# Mutating a nanobody against Fusobacterium YoeB

The target is the putative mRNA interferase YoeB from Fusobacterium.

Target sequence: MKDGILWHPKAWNEYSKWIIDRNIAIAKKIVELTKDISKNGLLTGLGKPERLKHYKKAIYSRRITDEHRLVYDVFDDTVRILSCEGHYKDKNFDEY

Starting nanobody, numbered sequentially: EVQLVESGGGLVQAGGSLRLSCVASGIGASIYPMAWYRQPPGNERDWVATILGGSTLYADSVKGRFTVSRDNAKNTLYLQMNSLEPEDTATYYCWDVLSDIWGQGTLVTVSS

Folding the sequences together gives this model.
């Protein structure tokens, strides 16, 4: 898997909003989780990583808080963040 | 123990350019993620730009005119400001998200 993290435009906007609104704990947790994905892989490490069962393509989730999830997949052999705000049950990642 | 020091502010005429620097030092200092904010006289701090890794995002009011870059060897974040307008007059701050530390700010005054 290639080094680095890709950000879907929607996820980048969500992350930027956490910073703009100065939600420090959430912004820090997101960075911690992305570093952990790079270090430990897709399903091992912090945030109770899991594969989302309702999708044919491989999509993964880690917990930011009780309400918010970091959702990611692999695009062009690189980890790609799909969402970092809200819960994955409220989103349709087949359209991403 | 992260410390941030901004510099490069000053007086410039409209249409001019300035380059701001933010030097980070101390344990845990890394320029990742970092943001630029500004505080116009008599107003609250407004977001200007964010850098995370190789990605940047800008406020609509500065897109195309301002560019964020960094020099990891010097632990320095830059804000290149071009085509300055009087409404860009503000004290500019850098912010280290991980430590929640702000610099002291550097004043930019744009005259018409």
């Amino acid at each position: 898997m290639k080094d680095g993290i890709l950000w879907h435009p929607k996820a980048w906007n969500e992350y930027s909003k956490w910073i703009i609104d100065r939600n420090i704990a959430i912004a820090k947790k997101i960075v911690e989780l992305t570093k952990d994905i790079s270090k430990n892989g897709l399903l091992t490490g912090l945030g109770k990583p899991e594969r989302l069962k309702h999708y044919k393509k491989a999509i993964y989730s880690r917990r930011i808080t009780d309400e918010h999830r970091l959702v990611y997949d692999v695009f062009d052999d690189t980890v790609r963040i799909l969402s970092c705000e809200g819960h994955y049950k409220d989103k349709n990642f087949d359209e991403y | 123990e992260v410390q941030l020091v901004e510099s490069g502010g000053g007086l410039v005429q409209a249409g001019g350019s300035l380059r701001l620097s933010c030097v980070a030092s101390g344990i845990g200092a890394s320029i990742y993620p970092m943001a630029w904010y500004r505080q116009p006289p008599g107003n609250e701090r407004d977001w200007v730009a964010t850098i995370l890794g190789g990605s940047t995002l800008y406020a609509d009011s500065v897109k195309g005119r301002f560019t964020v870059s960094r020099d990891n060897a010097k632990n320095t974040l830059y804000l290149q400001m071009n085509s300055l307008e009087p409404e860009d007059t503000a004290t500019y701050y850098c912010w280290d998200v991980l430590s929640d530390i702000w610099g002291q700010g550097t004043l930019v005054t744009v005259s018409s």

All structures and binding changes here were predicted computationally, not observed.

## The CDR1 and CDR2 side

The first mutant was S55W in CDR2. S55 had no contacts to assign, since the starting nanobody could not be placed reliably. Once S55W was made, the predicted interaction was strengthened, and this became the current lead. W55 lay against target L6, W7 and W12, where its broad ring probably supplied a hydrophobic anchor.

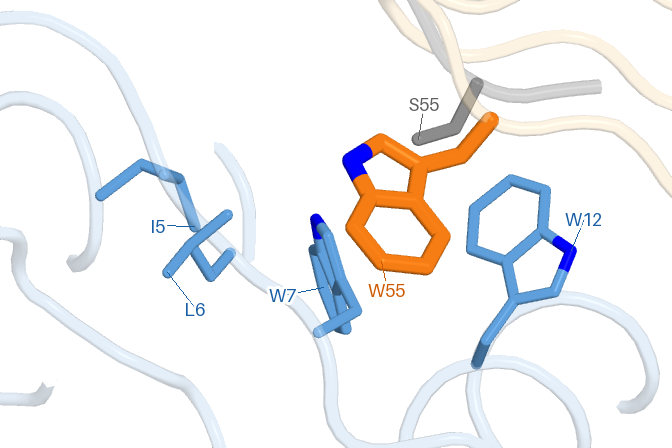
S55W beside target I5, L6, W7 and W12, with the old side chain gray, the new one orange and target residues blue. In every panel, a dashed line is a polar contact in that particular model; some don't hold up in repeat predictions, and the text doesn't count them.

P33W changed a CDR1 proline that touched target Y15, I19 and V31. Modelled in complex, it was seemingly a much weaker binder. No dependable pose emerged, and tryptophan was probably too bulky here.

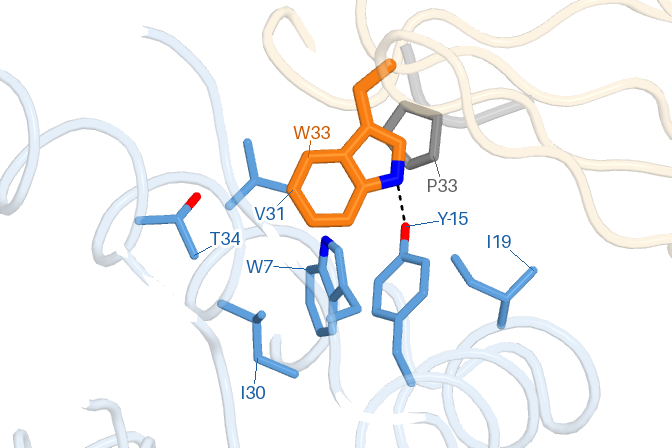
P33W with target W7, Y15, I19, I30, V31 and T34.

L52I altered a CDR2 leucine resting on target W7, W12 and Y15. Predicted affinity went down. The pose became uncertain, perhaps because branching next to the backbone fitted poorly among these rings.

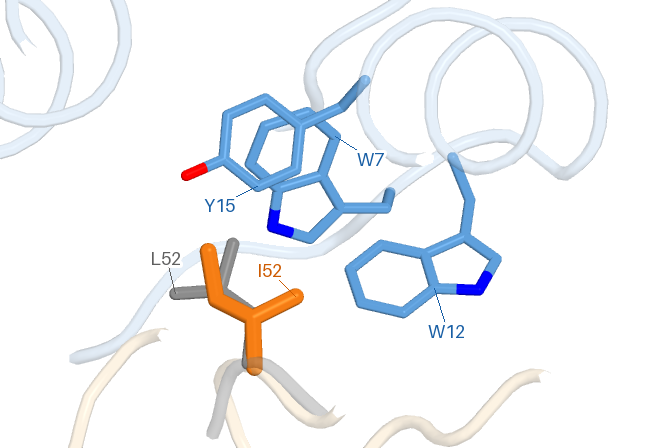
L52I with target W7, W12 and Y15.

A35L enlarged a CDR1 alanine that only grazed target I19. One would expect this mutant to bind more weakly than the current lead. The model could not settle on a pose, suggesting little spare room there.

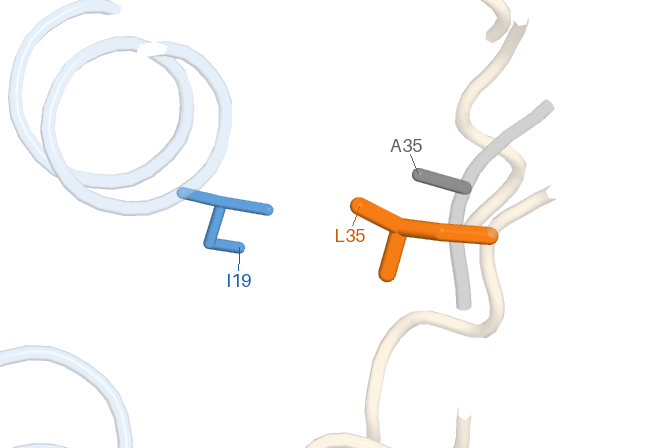
A35L next to target I19.

L57P replaced a CDR2 leucine lying against target W12 and S16. With it applied, predicted binding was greatly reduced. No convincing complex formed; proline restricts the backbone and lacks an amide hydrogen, so it may have distorted the strand.

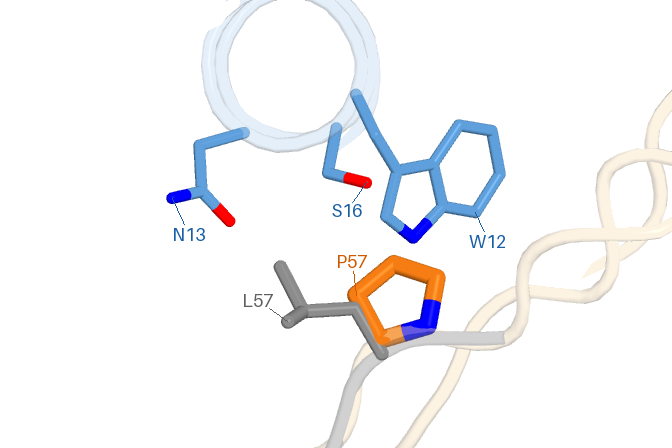
L57P laid onto the earlier design's pose, with target W12, N13 and S16.

L52M/L57Q changed both leucines, L52 on target W7, W12 and Y15, and L57 on W12 and S16. Once both mutations were made, the modelled interaction was strengthened, and they were carried forward. M52 kept all three aromatic partners, while Q57 touched S16 and hydrogen-bonded to target N13. Binder Y32 also reached target V31, and binder W95 left target I19. Methionine's flexibility and glutamine's amide could each have helped, but neither was tested alone.

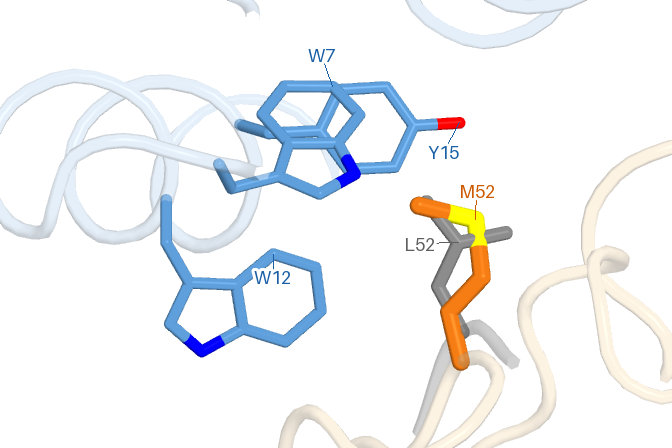
L52M with target W7, W12 and Y15.

## CDR3 and the neighbouring loops

L98E put a charge in place of a CDR3 leucine touching target K28 and V31. Modelled with the target, it appeared to be a weaker binder. E98 formed a salt bridge with target K35 and a backbone hydrogen bond to K28, but these apparently did not repay the lost hydrophobic packing.

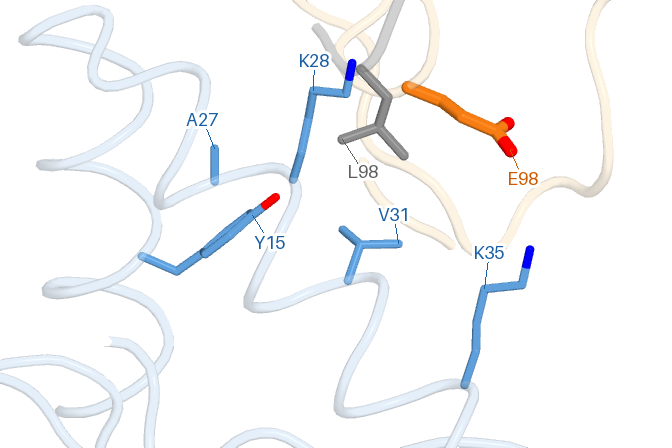
L98E with target Y15, A27, K28, V31 and K35.

T50W/V97M enlarged T50 in CDR2, which touched target W12 and I19, and V97 in CDR3, which touched I19. Predicted affinity fell sharply. W50 added target Y15 and S16, including a hydrogen bond to S16, while M97 moved to I24, A27 and K28. Binder L98 lost target K28. Despite the new contacts, either larger residue may have strained the fit.

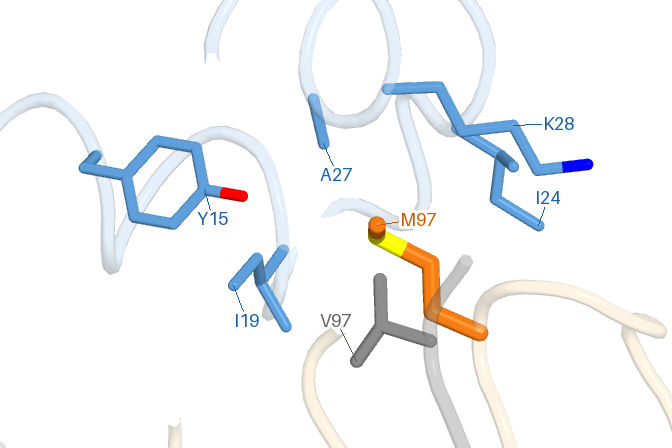
V97M with target Y15, I19, I24, A27 and K28.

V97I added one carbon to that same valine on target I19. One would expect looser binding than for the current lead. I97 kept I19, but binder P33 and T50 lost it, and binder Y32 lost target V31. The extra bulk may have pushed neighbouring loops away.

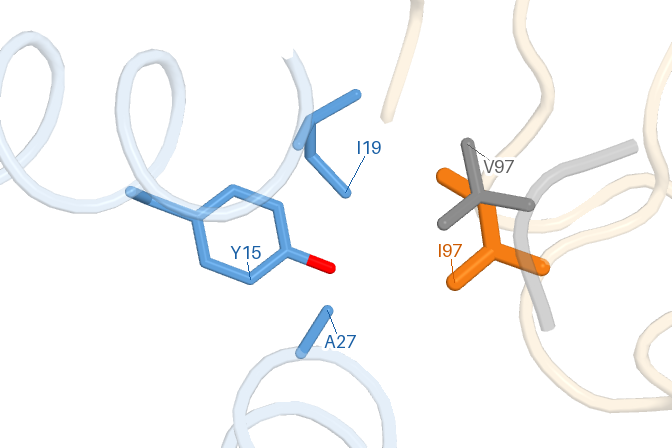
V97I with target Y15, I19 and A27.

P33G/D100G removed two side chains: P33, on target Y15 and I19, and D100 in CDR3, on target I24. With both applied, computed binding was far weaker. The nanobody no longer had a reliable pose. Glycines can loosen loops, though this pair alone could not show which mattered.

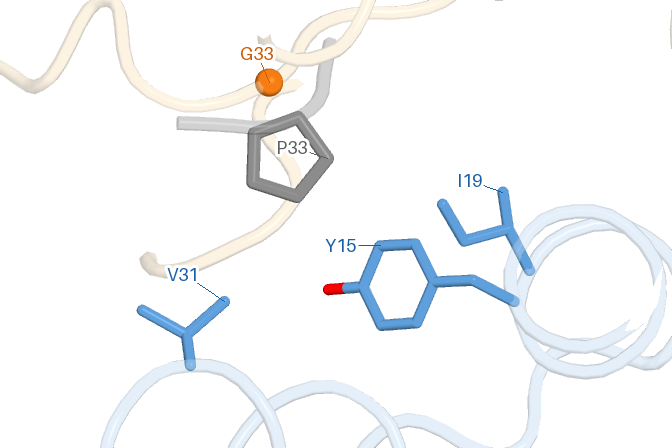
P33G laid onto the earlier design's pose, with target Y15, I19 and V31.

Y32V/L98I changed Y32 in CDR1, which touched target V31 and K35 and hydrogen-bonded to K35, along with L98, on target K28 and V31. Once these were made, the predicted interaction was undermined. V32 made no lasting contact, whereas I98 kept both partners and binder P33 gained V31. Losing the tyrosine's reach was a plausible cause, but L98I may have contributed.

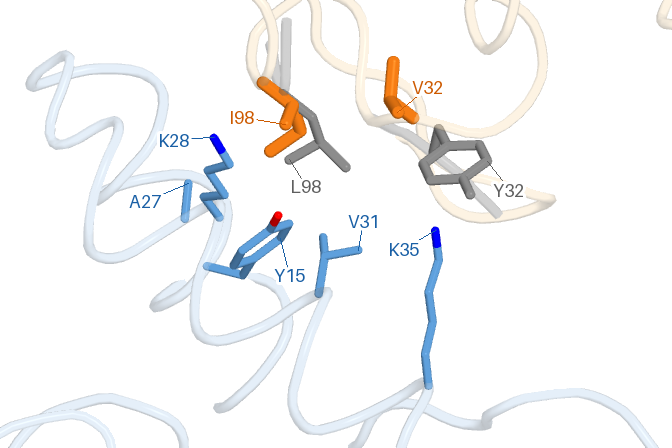
Y32V/L98I with target Y15, A27, K28, V31 and K35.

W95M replaced a CDR3 tryptophan lying on target R22 and I24. In the modelled complex, it looked like a weaker binder. M95 held only I24, although binder Q57 gained target W12. The wide ring probably covered the arginine in a way a slim chain could not.

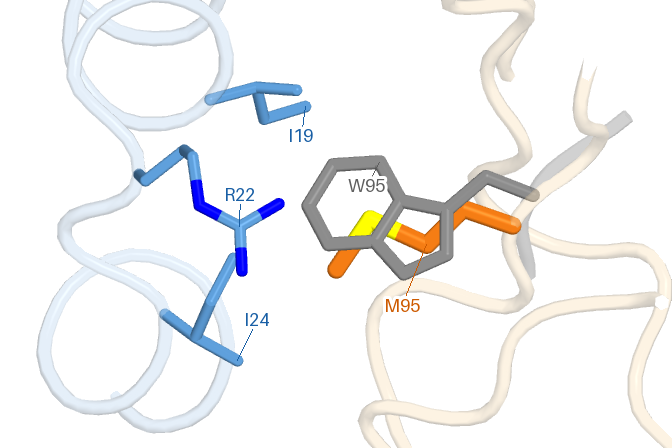
W95M with target I19, R22 and I24.

T56A/L98I altered T56 in CDR2, whose backbone hydrogen-bonded to target W12, and L98, on target K28 and V31. Predicted affinity dropped steeply. All those contacts survived, and binder P33 gained V31, so contacts did not explain the loss. Neither mutation was tested alone.

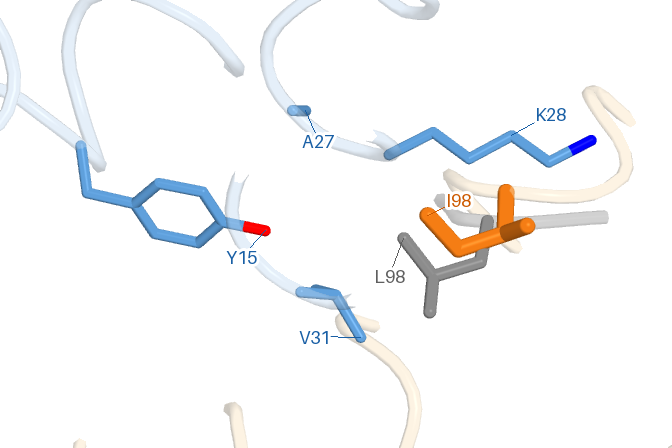
L98I with target Y15, A27, K28 and V31.

## CDR1 and the loops flanking it

P33G was then tried by itself, removing the proline from target Y15 and I19. One would expect this mutant to bind more tightly, and it became the current lead. G33 had no persistent contact, but binder M52 reached target V31, binder W55 hydrogen-bonded to the backbone of target I5, and binder W95 regained target I19. Binder L98 lost target K28. Removing the ring probably let the surrounding residues settle closer. The result also pointed to D100G, alone or in combination, as the earlier double mutant's problem.

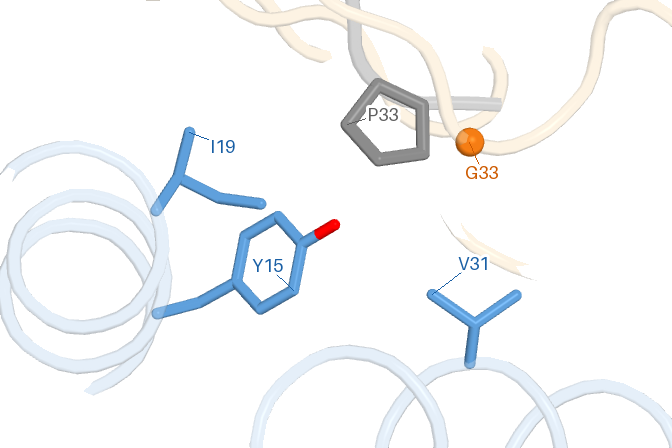
P33G with target Y15, I19 and V31.

V97I was retried in this background, where V97 touched target I19, A27 and V31. With it applied, predicted binding was greatly reduced. I97 kept those partners and added target Y15, but binder Q57 lost its hydrogen bond to target N13. Again, a slightly larger residue seemed to disturb contacts elsewhere.

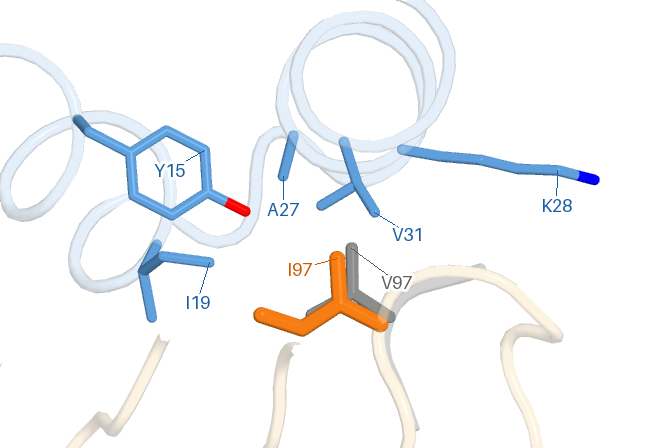
V97I with target Y15, I19, A27, K28 and V31.

G33A added a methyl group where glycine had made no stable contact. Once it was made, the computed interaction was strengthened, giving a new current lead. A33 touched target V31, binder M52 reached target T34, and the backbone of binder L98 hydrogen-bonded to target K28. Alanine probably filled a small gap without the crowding of proline or tryptophan.

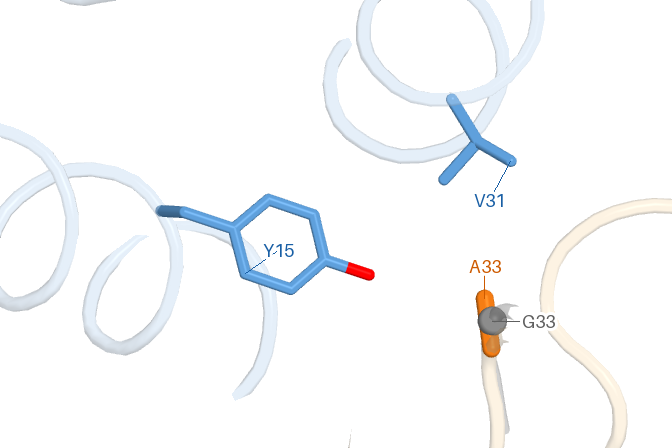
G33A with target Y15 and V31.

Q57N shortened the glutamine that touched target W12 and S16 and hydrogen-bonded to N13. Modelled in complex, it was seemingly no different as a binder, so Q57 stayed. N57 kept the packing and hydrogen-bonded to S16 instead, suggesting that either amide could find a partner here.

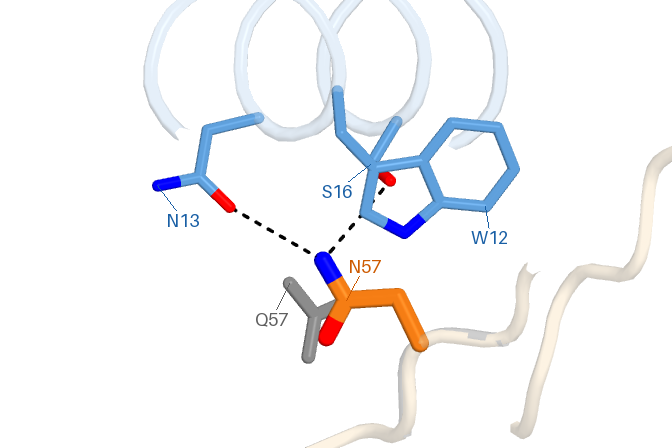
Q57N with target W12, N13 and S16.

## The whole interface

The best design was P33A/L52M/S55W/L57Q, with a confidently modelled interface and far better predicted binding than the start.

Final sequence: EVQLVESGGGLVQAGGSLRLSCVASGIGASIYAMAWYRQPPGNERDWVATIMGGWTQYADSVKGRFTVSRDNAKNTLYLQMNSLEPEDTATYYCWDVLSDIWGQGTLVTVSS

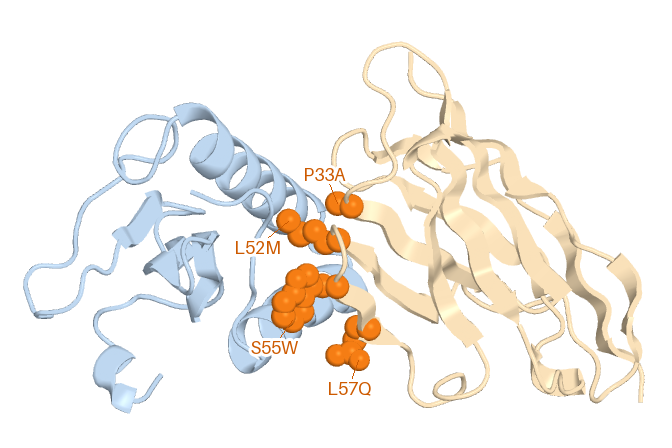
The final complex, with the target pale blue, the binder pale orange and side chains that differ from the start as orange spheres.

The predictions favored hydrophobic cover from CDR2 over the target's W7 and W12: a large aromatic at binder position 55 and, in the best design, a flexible methionine at 52. Alongside them, an amide at 57 could pair with target N13 or S16, and the backbone of binder T56 hydrogen-bonded to target W12.

Around target Y15, I19 and V31, they favored small binder residues: alanine at 33 and 35, and nothing larger than valine at 97. Binder W95 on target I19 and I24, and L98 on V31 and K35, did better than the slimmer or charged replacements tried. Y32, T50, T56 and D100 were worth keeping, though each was changed only in a double mutant. The unmutated framework also took part, with Y37 on target I19 and R22, W47 on I20, and W102 on R22.

The models argued against extra bulk at binder positions 33, 35 and 97, isoleucine at 52, proline at 57, and trading the hydrophobic packing at 98 for a salt bridge.